# What Makes a Nanobody Fit This Bacterial Methyltransferase?

The target is a class I SAM-dependent methyltransferase from Bacteria, and the binder is a nanobody. Residues in both are numbered straight along the chains shown here.

Target sequence: MKKMDDIKEYETHLEMYLDVPKGGVGAEIGVCKGVNAVHLWHITKPSKLYLCDIWNEPKLPVRPHSAPELWYDDHEKLVGNIFTDEISSGQVELHREYGGNFLFTLENNSLDWVYIDALHDYNSVSIEIRGALPKVKRGGIIMGHDYVSHPQVWRTGVIRAVNEAIQRGKMRMIGITIQIYPSWMCEVL

Starting nanobody sequence: QVQLQESGGGLVQAGGSLRLSCAASGNISGIDIMGWYRQAPGKEREFVAGILMKYTLYADSVKGRFTISRDNAKNTVYLQMNSLKPEDTAVYYCAAERDYLREVYWGQGTQVTVSS

Backbone model:
Amino acid sequence: MKKMDDIKEYETHLEMYLDVPKGGVGAEIGVCKGVNAVHLWHITKPSKLYLCDIWNEPKLPVRPHSAPELWYDDHEKLVGNIFTDEISSGQVELHREYGGNFLFTLENNSLDWVYIDALHDYNSVSIEIRGALPKVKRGGIIMGHDYVSHPQVWRTGVIRAVNEAIQRGKMRMIGITIQIYPSWMCEVL
Amino acid sequence: QVQLQESGGGLVQAGGSLRLSCAASGNISGIDIMGWYRQAPGKEREFVAGILMKYTLYADSVKGRFTISRDNAKNTVYLQMNSLKPEDTAVYYCAAERDYLREVYWGQGTQVTVSS
């Protein structure tokens, strides 16, 4: 019987990111306008960061109180402007691609962590977790957003997809945030 | 639960300068982005400038003339507007976003009028 690693509860996703190993190679699947990418860049300080999104604007309203995207019409351009220097140096790469497709192009065990927040349906999240598992080192981190069944989140399958991978023994949950839209953090087994 | 109060608008001649201020109050923890939008009569509200941590972004139409800055101690964002043109005439709105929670807050606006 080994000591049990309890699931750590975090007040915020930013607090959770402080426990992600620094200096590694990371990827974010689902970038949108890059707010979370900026936080991941500055907190986890990766040596290399992949940013993957198809940057398509869905026409369907998913949250009644959500404002239109008034900041920019082209979120890929916004993210490119944010990370201009880091893209020029090669530390940041933008990939206009579906997450599963992008992940399959990477070498196995090449990532220290992946953040998943593209689409929220069960099939999409399952594909992204399955794609990430061979690419993230054993003991590395797979994490994401929207571990919730909230009326304001588009029909979500995140809980189901994450729990299924855990039940299959592929990863174990080590952290969760107590925010209204929880972030989740798993260690790859 | 975030309140935004703009100030600094007014009437100015073309070529002049104005500095807008936006003070944030209330539950401001976790605000990621603050910025400025404007709406001219009969037009849609358009992006002017935004600030996210140290990163600043500008609409092409104001680049080189406007500067956004932030005073974290005062929870205030500023828009320094130089070389003003009649086309800059609009109601200027401050906006703040807590992206993680999908929350956007707007100020009530301040009028800027640039006369020729």
């Amino acid at each position: 019987m080994k000591k049990m690693d309890d699931i750590k509860e975090y007040e915020t996703h930013l607090e959770m990111y402080l426990d992600v190993p620094k200096g590694g190679v990371g990827a974010e699947i689902g970038v949108c306008k890059g707010v979370n990418a900026v936080h991941l860049w500055h907190i986890t300080k990766p040596s290399k960061l992949y940013l993957c999104d198809i940057w398509n604007e869905p026409k369907l309203p998913v949250r009644p109180h959500s404002a239109p995207e008034l900041w920019y019409d082209d979120h890929e351009k916004l993210v490119g402007n944010i990370f201009t220097d880091e893209i020029s140096s090669g530390q940041v790469e933008l990939h206009r691609e579906y997450g599963g497709n992008f992940l399959f192009t990477l070498e196995n065990n090449s990532l220290d962590w992946v953040y998943i927040d593209a689409l929220h349906d069960y099939n999409s999240v399952s594909i992204e977790i399955r794609g990430a598992l061979p690419k993230v080192k054993r003991g590395g981190i797979i994490m994401g957003h929207d571990y919730v069944s909230h009326p304001q989140v588009w029909r979500t399958g995140v809980i189901r997809a994450v729990n299924e991978a855990i039940q299959r023994g592929k990863m174990r949950m080590i952290g969760i945030t107590i925010q209204i839209y929880p972030s989740w953090m798993c260690e790859v087994l | 639960q975030v309140q935004l109060q703009e100030s600094g608008g007014g009437l100015v001649q073309a070529g002049g300068s104005l500095r807008l201020s936006c003070a944030a109050s209330g539950n401001i923890s976790g605000i990621d982005i603050m910025g400025w939008y404007r709406q001219a009569p009969g037009k849609e509200r358009e992006f002017v400038a935004g600030i996210l941590m140290k990163y600043t972004l500008y609409a092409d139409s104001v680049k080189g003339r406007f500067t956004i800055s932030r005073d974290n101690a005062k929870n205030t964002v500023y828009l320094q507007m130089n070389s003003l043109k009649p086309e800059d005439t609009a109601v200027y709105y401050c906006a703040a976003e807590r992206d993680y929670l999908r929350e956007v807050y707007w100020g009530q606006g301040t009028q800027v009028t640039v006369s020729s």

Every structure and binding outcome below is a computed estimate, not a measurement, and only experiments could confirm it.

## 1. p.Asp32Arg

The starting nanobody is the best design so far. Its Asp32, in the CDR1 loop, lies against the target's Val35 and hydrogen-bonds to the target's His39, both on one helix. The mutation replaces this short acid with a long, positively charged side chain.

True or false: the p.Asp32Arg variant is predicted to bind the target less tightly than the best design so far does.

Result: True, it is predicted to bind far less tightly, so the start stays the best design so far. The model can't settle on a reliable pose for Arg32, so there are no new contacts to read. A likely reason is the reversed charge, along with the extra bulk, where a small acid had fitted.

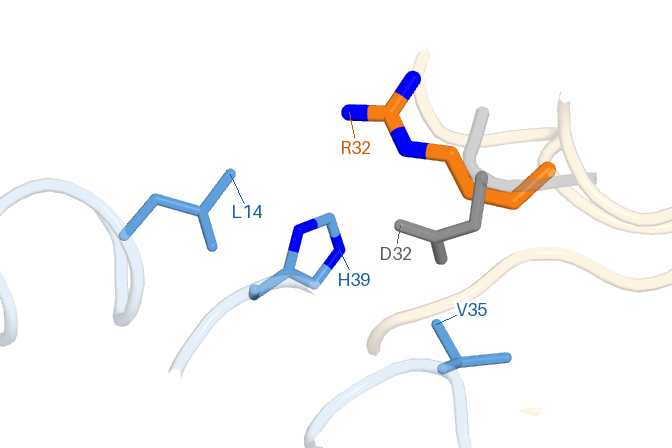
Close-up of p.Asp32Arg, with the old side chain gray, the new one orange, and target residues Leu14, Val35 and His39 blue. These views use one predicted model apiece and draw its polar contacts as dashes; a bond that most other predictions lack is treated as absent in the text.

## 2. p.Leu52Tyr

Leu52 sits in the binder's CDR2 loop and packs against Val35 and Val38, two greasy residues on the same target helix. Tyrosine is larger and carries a polar hydroxyl.

Does p.Leu52Tyr improve predicted binding, or is it a liability?

Result: It's a liability, and a large one by prediction. The start is kept. Again the modelled complex has no dependable pose, so Tyr52's contacts are unknown. Perhaps the bigger, more polar side chain doesn't fit where leucine nestled between two valines.

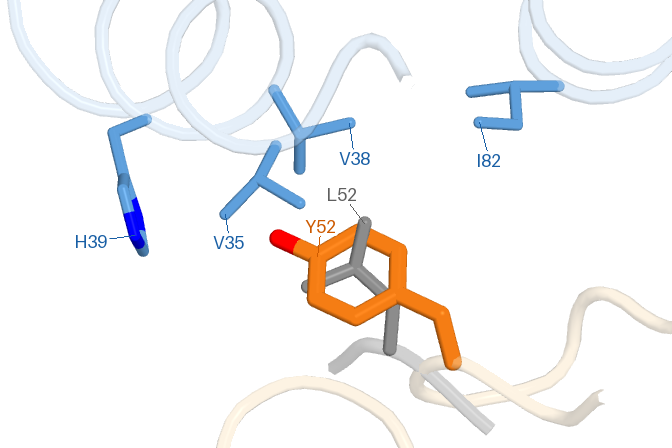
Close-up of p.Leu52Tyr with target residues Val35, Val38, His39 and Ile82.

## 3. p.Asp32Thr

Back to Asp32 in CDR1, which touches the target's Val35 and hydrogen-bonds to His39. Threonine is about the same size and can still hydrogen-bond, but it has no charge.

Is binding to the target predicted to be preserved, improved, or reduced following p.Asp32Thr?

Result: Reduced, by a wide margin, and the start remains the best design so far. No trustworthy placement emerges for Thr32. Since threonine is neither bulky nor positive, the acid itself may be what matters here, possibly through its pairing with His39.

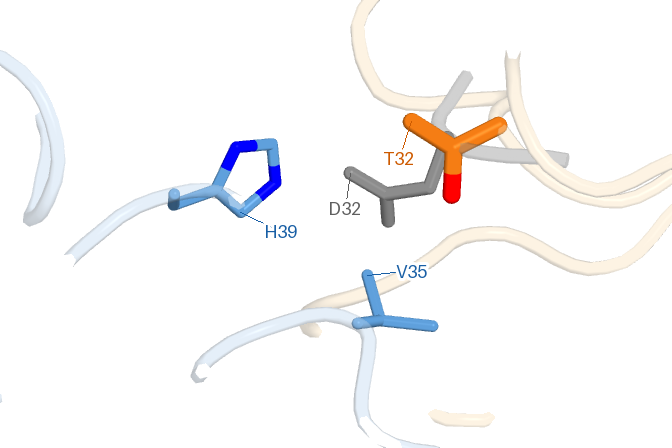
Close-up of p.Asp32Thr with target residues Val35 and His39.

## 4. p.Leu57Tyr

Leu57, at the far end of CDR2, has a single target contact, packing on Leu78. Tyrosine offers a wide aromatic ring with a hydroxyl at its tip.

Would p.Leu57Tyr strengthen how the binder is predicted to grip the target?

Result: No, predicted binding stays roughly where it was, and the mutation isn't carried forward. Tyr57 packs on Leu78 and also reaches Ile82, while the binder's Tyr37 loses its hydrogen bond to the target's Trp71. The gain and the loss may offset each other, though the contacts alone can't settle it.

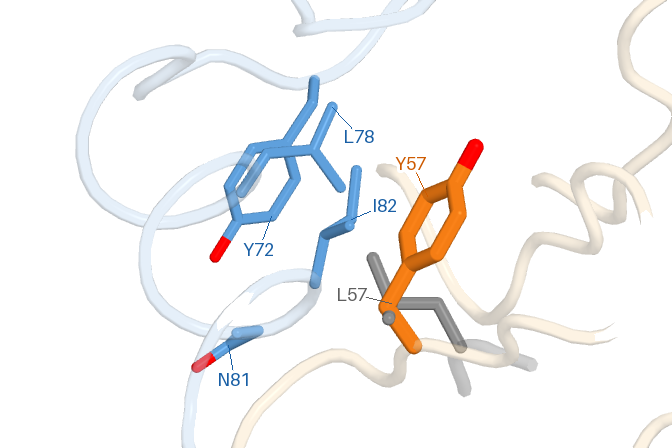
Close-up of p.Leu57Tyr with target residues Tyr72, Leu78, Asn81 and Ile82.

## 5. p.Gly50Pro with p.Tyr55Lys

Two CDR2 mutations arrive together. Gly50 has no steady contact with the target. Tyr55 packs on the target's Val38 and Ile82 and hydrogen-bonds to His42.

Should I expect p.Gly50Pro plus p.Tyr55Lys to boost predicted binding?

Result: No, expect a steep decline, so the start is still the best design so far. Neither new residue gets a reliable modelled position. Proline could stiffen the loop, and lysine gives up tyrosine's aromatic ring, but this pair can't show which change does the damage.

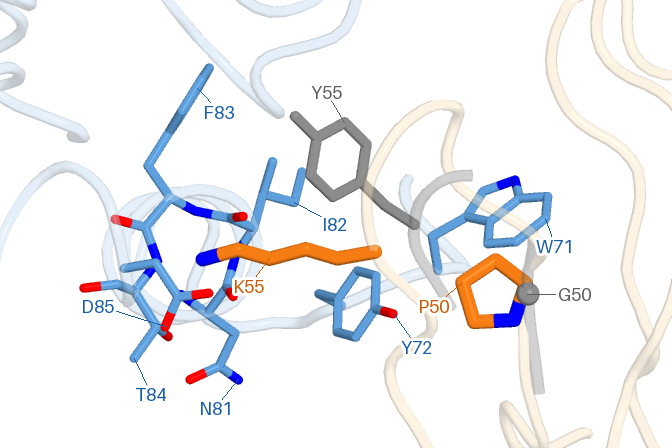
Close-up of p.Tyr55Lys and p.Gly50Pro, laid onto the earlier design's pose, with target residues Trp71, Tyr72, Asn81, Ile82, Phe83, Thr84 and Asp85.

## 6. p.Leu57Phe

Position 57 again, where leucine packs only on the target's Leu78. Phenylalanine has tyrosine's ring without the hydroxyl.

What's the effect of p.Leu57Phe on predicted binding to the target?

Result: Positive. The predicted gain is plain, and p.Leu57Phe is carried forward in a new best design. Phe57 packs on Leu78 and Tyr72, although Tyr37 loses its hydrogen bond to Trp71 here too. A flat, fully greasy ring probably suits this mostly nonpolar patch.

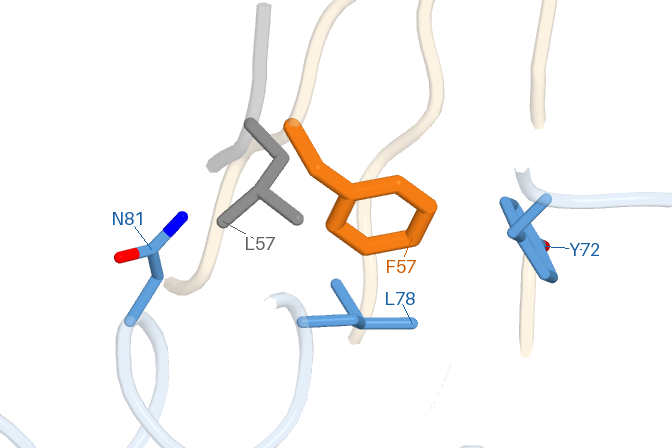
Close-up of p.Leu57Phe with target residues Tyr72, Leu78 and Asn81.

## 7. p.Tyr55Asp

This mutation tests Tyr55 alone. In CDR2, it packs on the target's Val38 and Ile82 and hydrogen-bonds to His42. Aspartate is short and negatively charged.

True or false: the p.Tyr55Asp variant is predicted to bind the target less tightly than the best design so far does.

Result: True, far less tightly by prediction, so the Phe57 design stands. Asp55 makes only glancing contact with Val38, His42 and Ile82, and the whole modelled pose shifts. The likeliest cause is the loss of the large ring, which a small charged group can't replace against valine and isoleucine.

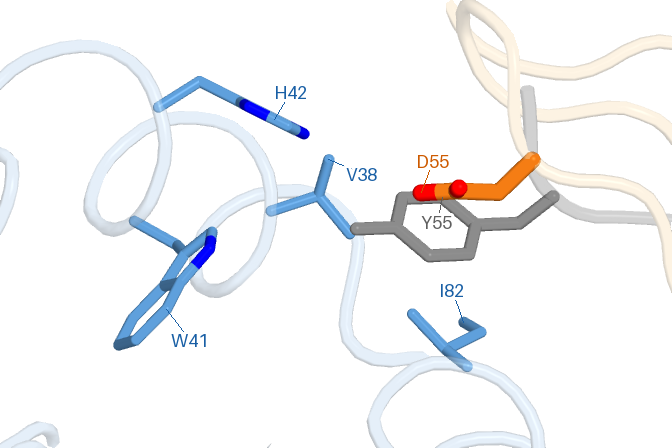
Close-up of p.Tyr55Asp with target residues Val38, Trp41, His42 and Ile82.

## 8. p.Phe57Trp

The newly gained Phe57 packs on the target's Tyr72 and Leu78. Tryptophan is a still larger aromatic.

Does p.Phe57Trp improve predicted binding, or is it a liability?

Result: Neither; it's neutral by prediction, and Phe57 is kept. Trp57 packs on the same two residues, and elsewhere the binder's Leu101 picks up a contact with the target's Tyr181. Phenylalanine may already cover the patch well enough that extra ring area adds little.

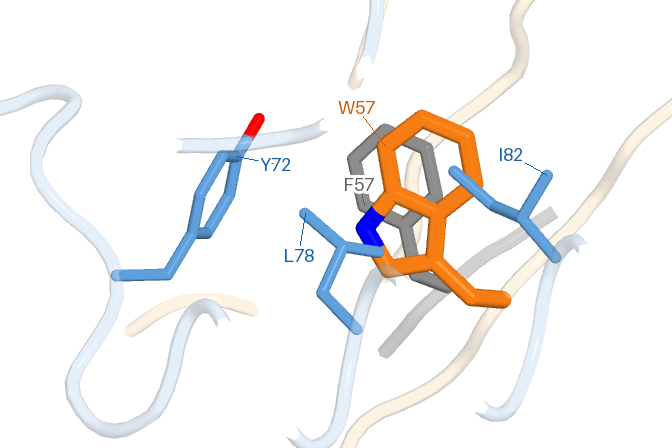
Close-up of p.Phe57Trp with target residues Tyr72, Leu78 and Ile82.

## 9. p.Arg102Lys

Arg102, in the long CDR3 loop, forms a salt bridge with the target's Asp146. Lysine keeps the positive charge in a different shape.

Is binding to the target predicted to be preserved, improved, or reduced following p.Arg102Lys?

Result: Preserved, more or less, so the Phe57 design remains the best so far. Yet Lys102 has no steady target contact, the pose shifts, and two binder framework residues lose packing: Phe47 on Tyr72 and Trp106 on Leu70. The contacts don't explain why the prediction holds up; perhaps the salt bridge was adding little.

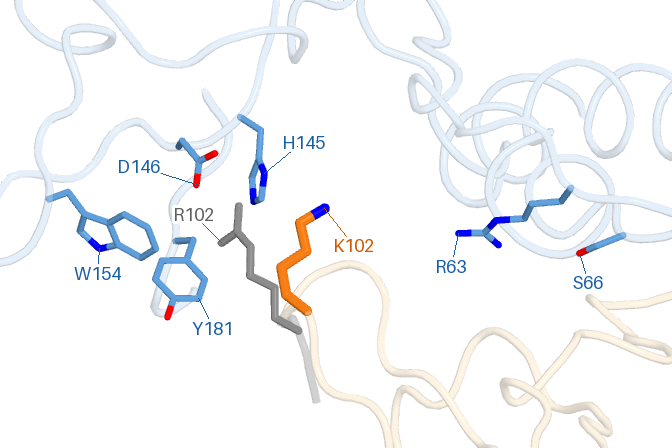
Close-up of p.Arg102Lys with target residues Arg63, Ser66, His145, Asp146, Trp154 and Tyr181.

## 10. p.Arg98Phe with p.Arg102Tyr

Two CDR3 arginines change at once. Arg98 has no steady target contact, while Arg102 holds the salt bridge to Asp146.

Would p.Arg98Phe plus p.Arg102Tyr strengthen how the binder is predicted to grip the target?

Result: Yes, it plainly strengthens predicted binding, and both mutations are carried forward. Phe98 still touches nothing steadily. Tyr102 packs on Arg63, His65, His145, Asp146, Arg155 and Tyr181, with hydrogen bonds to His145, Asp146 and Arg155. In exchange, Phe47 loses Tyr72, Asp99 its salt bridge with Lys33, and Tyr100 its packing on His145. Tyr102's ring and hydroxyl look well matched to this mixed surface, but the pair doesn't show how much each mutation contributes.

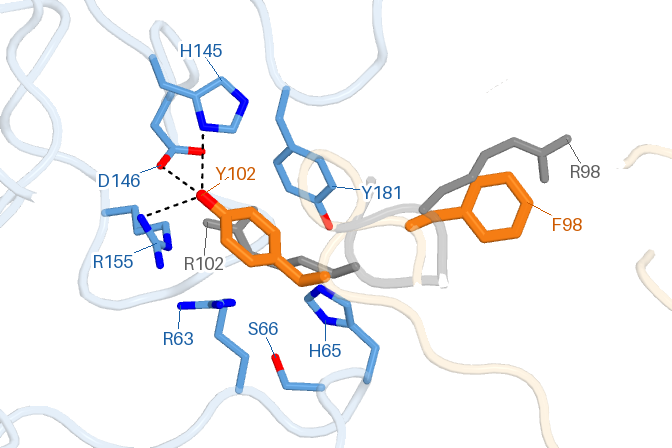
Close-up of p.Arg102Tyr and p.Arg98Phe with target residues Arg63, His65, Ser66, His145, Asp146, Arg155 and Tyr181.

## 11. p.Asp99Tyr

In the best design so far, CDR3's Asp99 packs on the target's Val35 and no longer pairs with Lys33. Tyrosine trades the charge for a broad ring.

Should I expect p.Asp99Tyr to boost predicted binding?

Result: Yes, a clear boost is predicted, and the mutation is carried forward. Tyr99 packs on both Lys33 and Val35. Nearby, the binder's Tyr100 gains hydrogen bonds to Asn36 and His39, while Asp32 loses its own to His39. The larger ring probably covers more of the target than aspartate could.

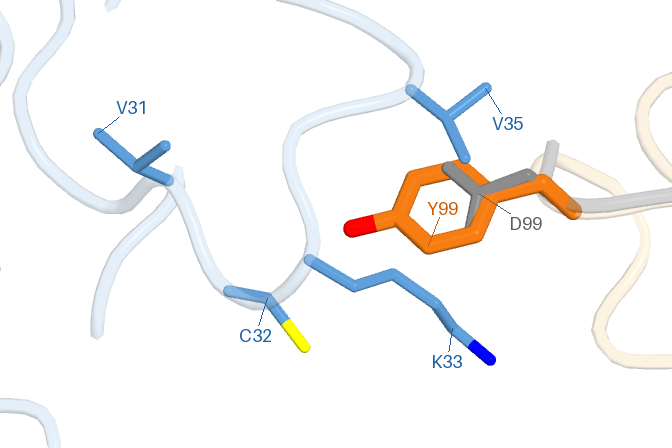
Close-up of p.Asp99Tyr with target residues Val31, Cys32, Lys33 and Val35.

## 12. p.Tyr102Asp

Tyr102 now packs on the target's Arg63, His65, His145 and Tyr181 and hydrogen-bonds to His145 and Asp146. Aspartate is small and negative.

What's the effect of p.Tyr102Asp on predicted binding to the target?

Result: Negative. The predicted drop is plain, and Tyr102 stays. Asp102 makes no steady contact with the target at all. It's probably too short to replace the ring's broad packing.

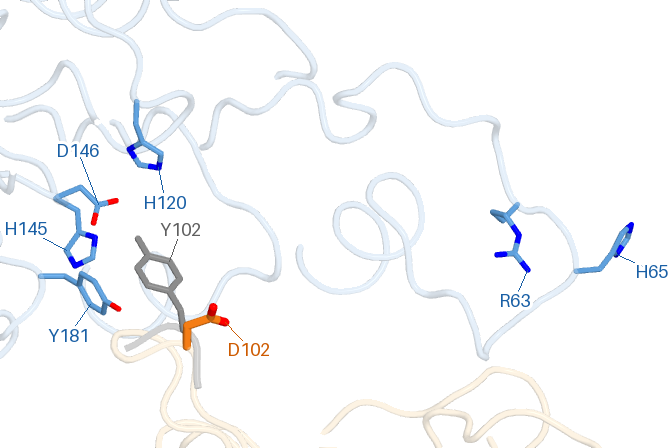
Close-up of p.Tyr102Asp with target residues Arg63, His65, His120, His145, Asp146 and Tyr181.

## 13. p.Tyr102Phe

The same tyrosine, with the same packing and hydrogen bonds, now loses only its hydroxyl.

True or false: the p.Tyr102Phe variant is predicted to bind the target less tightly than the best design so far does.

Result: True, it is predicted to bind less tightly, and Tyr102 is kept again. Phe102 still packs on Arg63, His145 and Tyr181, but the contact with His65 and both hydrogen bonds disappear. That suggests the ring alone isn't enough and the hydroxyl earns its place beside these polar residues.

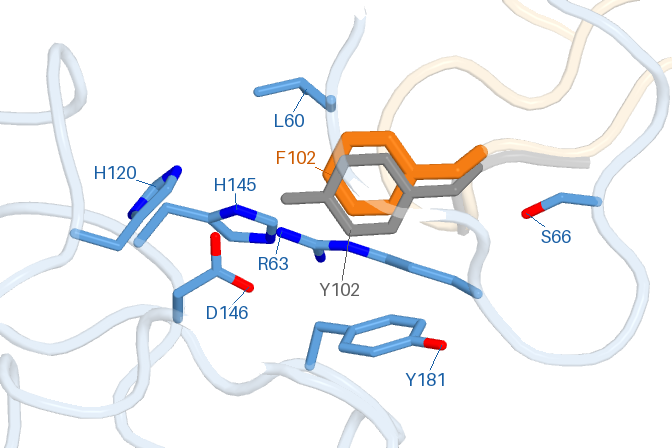
Close-up of p.Tyr102Phe with target residues Leu60, Arg63, Ser66, His120, His145, Asp146 and Tyr181.

## 14. p.Asp32Ser with p.Tyr100Asn

Asp32 now only packs on the target's Val35. Tyr100, in CDR3, packs on His13, Asn36, His39 and His145 and hydrogen-bonds to Asn36 and His39. Both mutations give smaller or uncharged polar side chains.

Does p.Asp32Ser plus p.Tyr100Asn improve predicted binding, or is it a liability?

Result: It's a severe liability by prediction, and neither mutation is kept. The model finds no reliable pose for either new residue. Losing the acid and losing the large ring could each hurt, and this pair can't separate them.

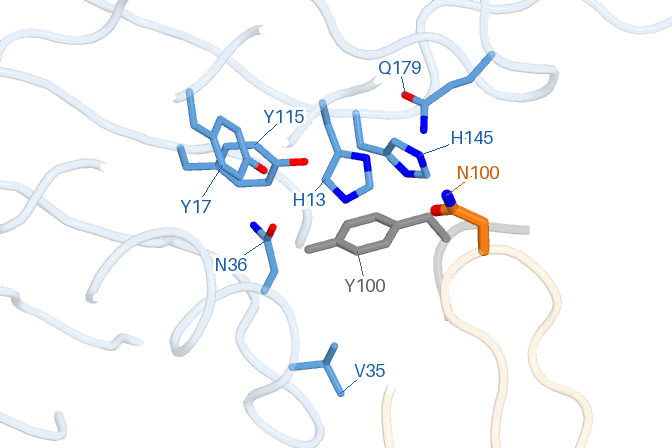
Close-up of p.Tyr100Asn from the double variant, with target residues His13, Tyr17, Val35, Asn36, Tyr115, His145 and Gln179.

## 15. p.Asp32Glu

Asp32, packed on Val35, becomes glutamate: the same charge on a slightly longer side chain.

Is binding to the target predicted to be preserved, improved, or reduced following p.Asp32Glu?

Result: Reduced, plainly though not drastically, so Asp32 stays. Glu32 packs on Val35 and His39 and hydrogen-bonds to His39, but Tyr100 loses its own hydrogen bond to that histidine. The extra length may crowd Tyr100 out of its place at His39.

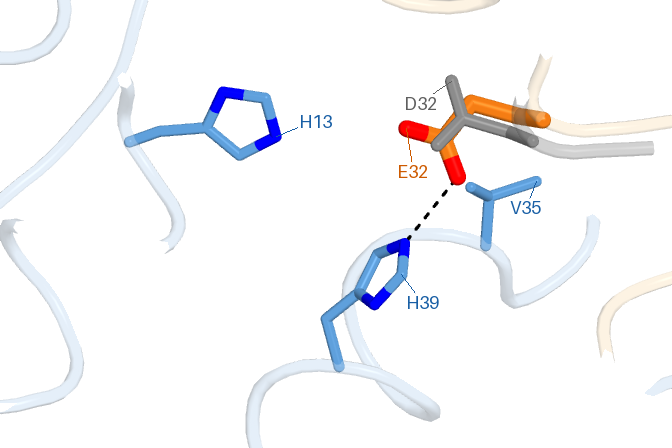
Close-up of p.Asp32Glu with target residues His13, Val35 and His39.

## 16. p.Glu103Gln

Glu103, late in CDR3, just grazes the target's His65. Glutamine has nearly the same shape but no charge.

Would p.Glu103Gln strengthen how the binder is predicted to grip the target?

Result: No, predicted binding stays about level, and Glu103 is retained. Gln103 brushes Arg63 instead of His65. With so little contact either way, the charge here probably counts for little.

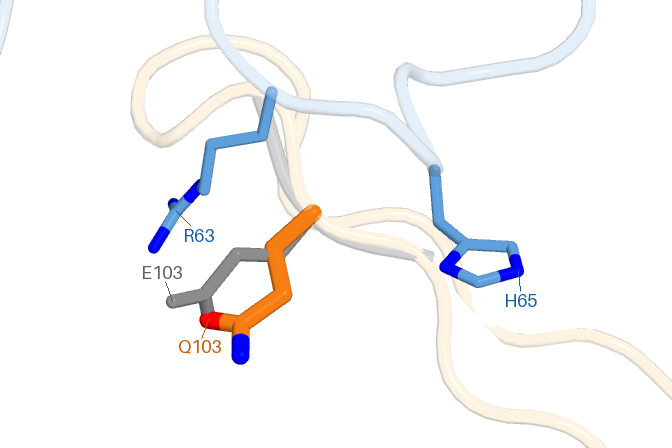
Close-up of p.Glu103Gln with target residues Arg63 and His65.

## 17. p.Tyr100Val

Here Tyr100 changes alone, putting its packing on His13, Asn36, His39 and His145 and its hydrogen bonds to Asn36 and His39 at stake. Valine is small and greasy.

Should I expect p.Tyr100Val to boost predicted binding?

Result: No, expect a plain decline, so Tyr100 stays. Val100 packs on His13 and His145, its backbone hydrogen-bonds to His145, and Asp32 regains its hydrogen bond to His39. These probably don't make up for the lost ring and hydroxyl.

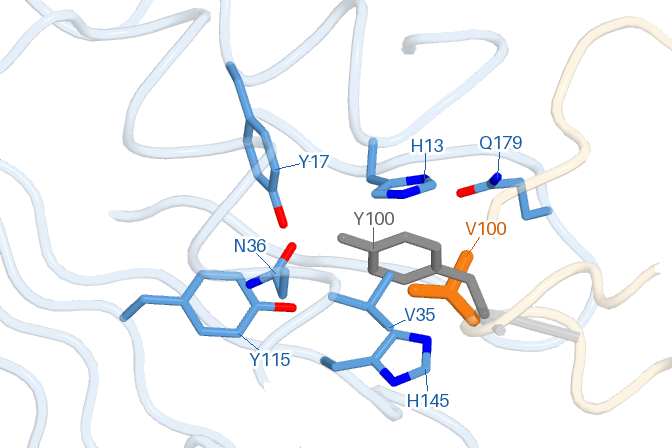
Close-up of p.Tyr100Val with target residues His13, Tyr17, Val35, Asn36, Tyr115, His145 and Gln179.

## The final design

The overall best is the design reached with p.Asp99Tyr, which also carries p.Leu57Phe, p.Arg98Phe and p.Arg102Tyr. It is predicted to bind far better than the start, with a confident modelled interface.

Final nanobody sequence: QVQLQESGGGLVQAGGSLRLSCAASGNISGIDIMGWYRQAPGKEREFVAGILMKYTFYADSVKGRFTISRDNAKNTVYLQMNSLKPEDTAVYYCAAEFYYLYEVYWGQGTQVTVSS

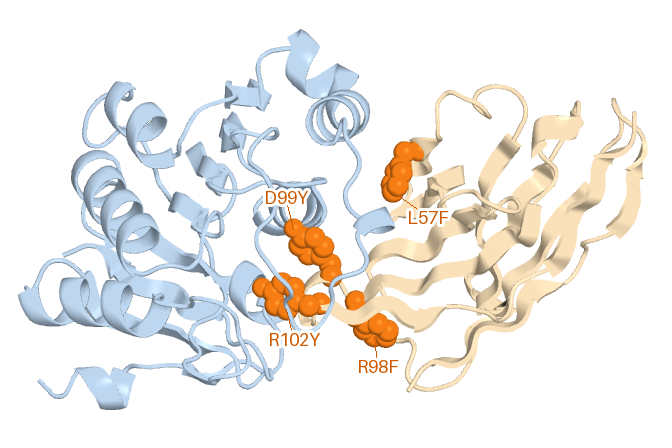
The whole final complex, with the target pale blue, the binder pale orange, and the side chains that differ from the start as orange spheres.

## What this target wants from a binder

The predictions favor a CDR3 rich in tyrosine. At position 102, both the ring and the hydroxyl appear to matter, since phenylalanine and aspartate each fall short beside Arg63, His145 and Asp146. Position 100 also favors tyrosine over valine, with asparagine doubtful because it was tried only in a pair. At position 99, tyrosine beats aspartate over Lys33 and Val35.

In CDR1, the predictions favor a short acid at position 32. Arginine and threonine are far worse, glutamate is worse, and serine fails only in company. In CDR2, they favor keeping Leu52 against Val35 and Val38, though only tyrosine was tried there, and Tyr55 over Val38, His42 and Ile82. Aspartate at 55 is strongly disfavored, while lysine remains unclear because Gly50 changed with it. Position 57 favors a greasy aromatic near Leu78: phenylalanine improves on leucine, tryptophan matches phenylalanine, and tyrosine only matches leucine.

Some positions say less. Glu103 tolerates losing its charge, and the value of Phe98 was never isolated. Overall, the predictions advise against small or charged replacements for the tyrosines at 55 and 102, and against bulk or lost negative charge at 32.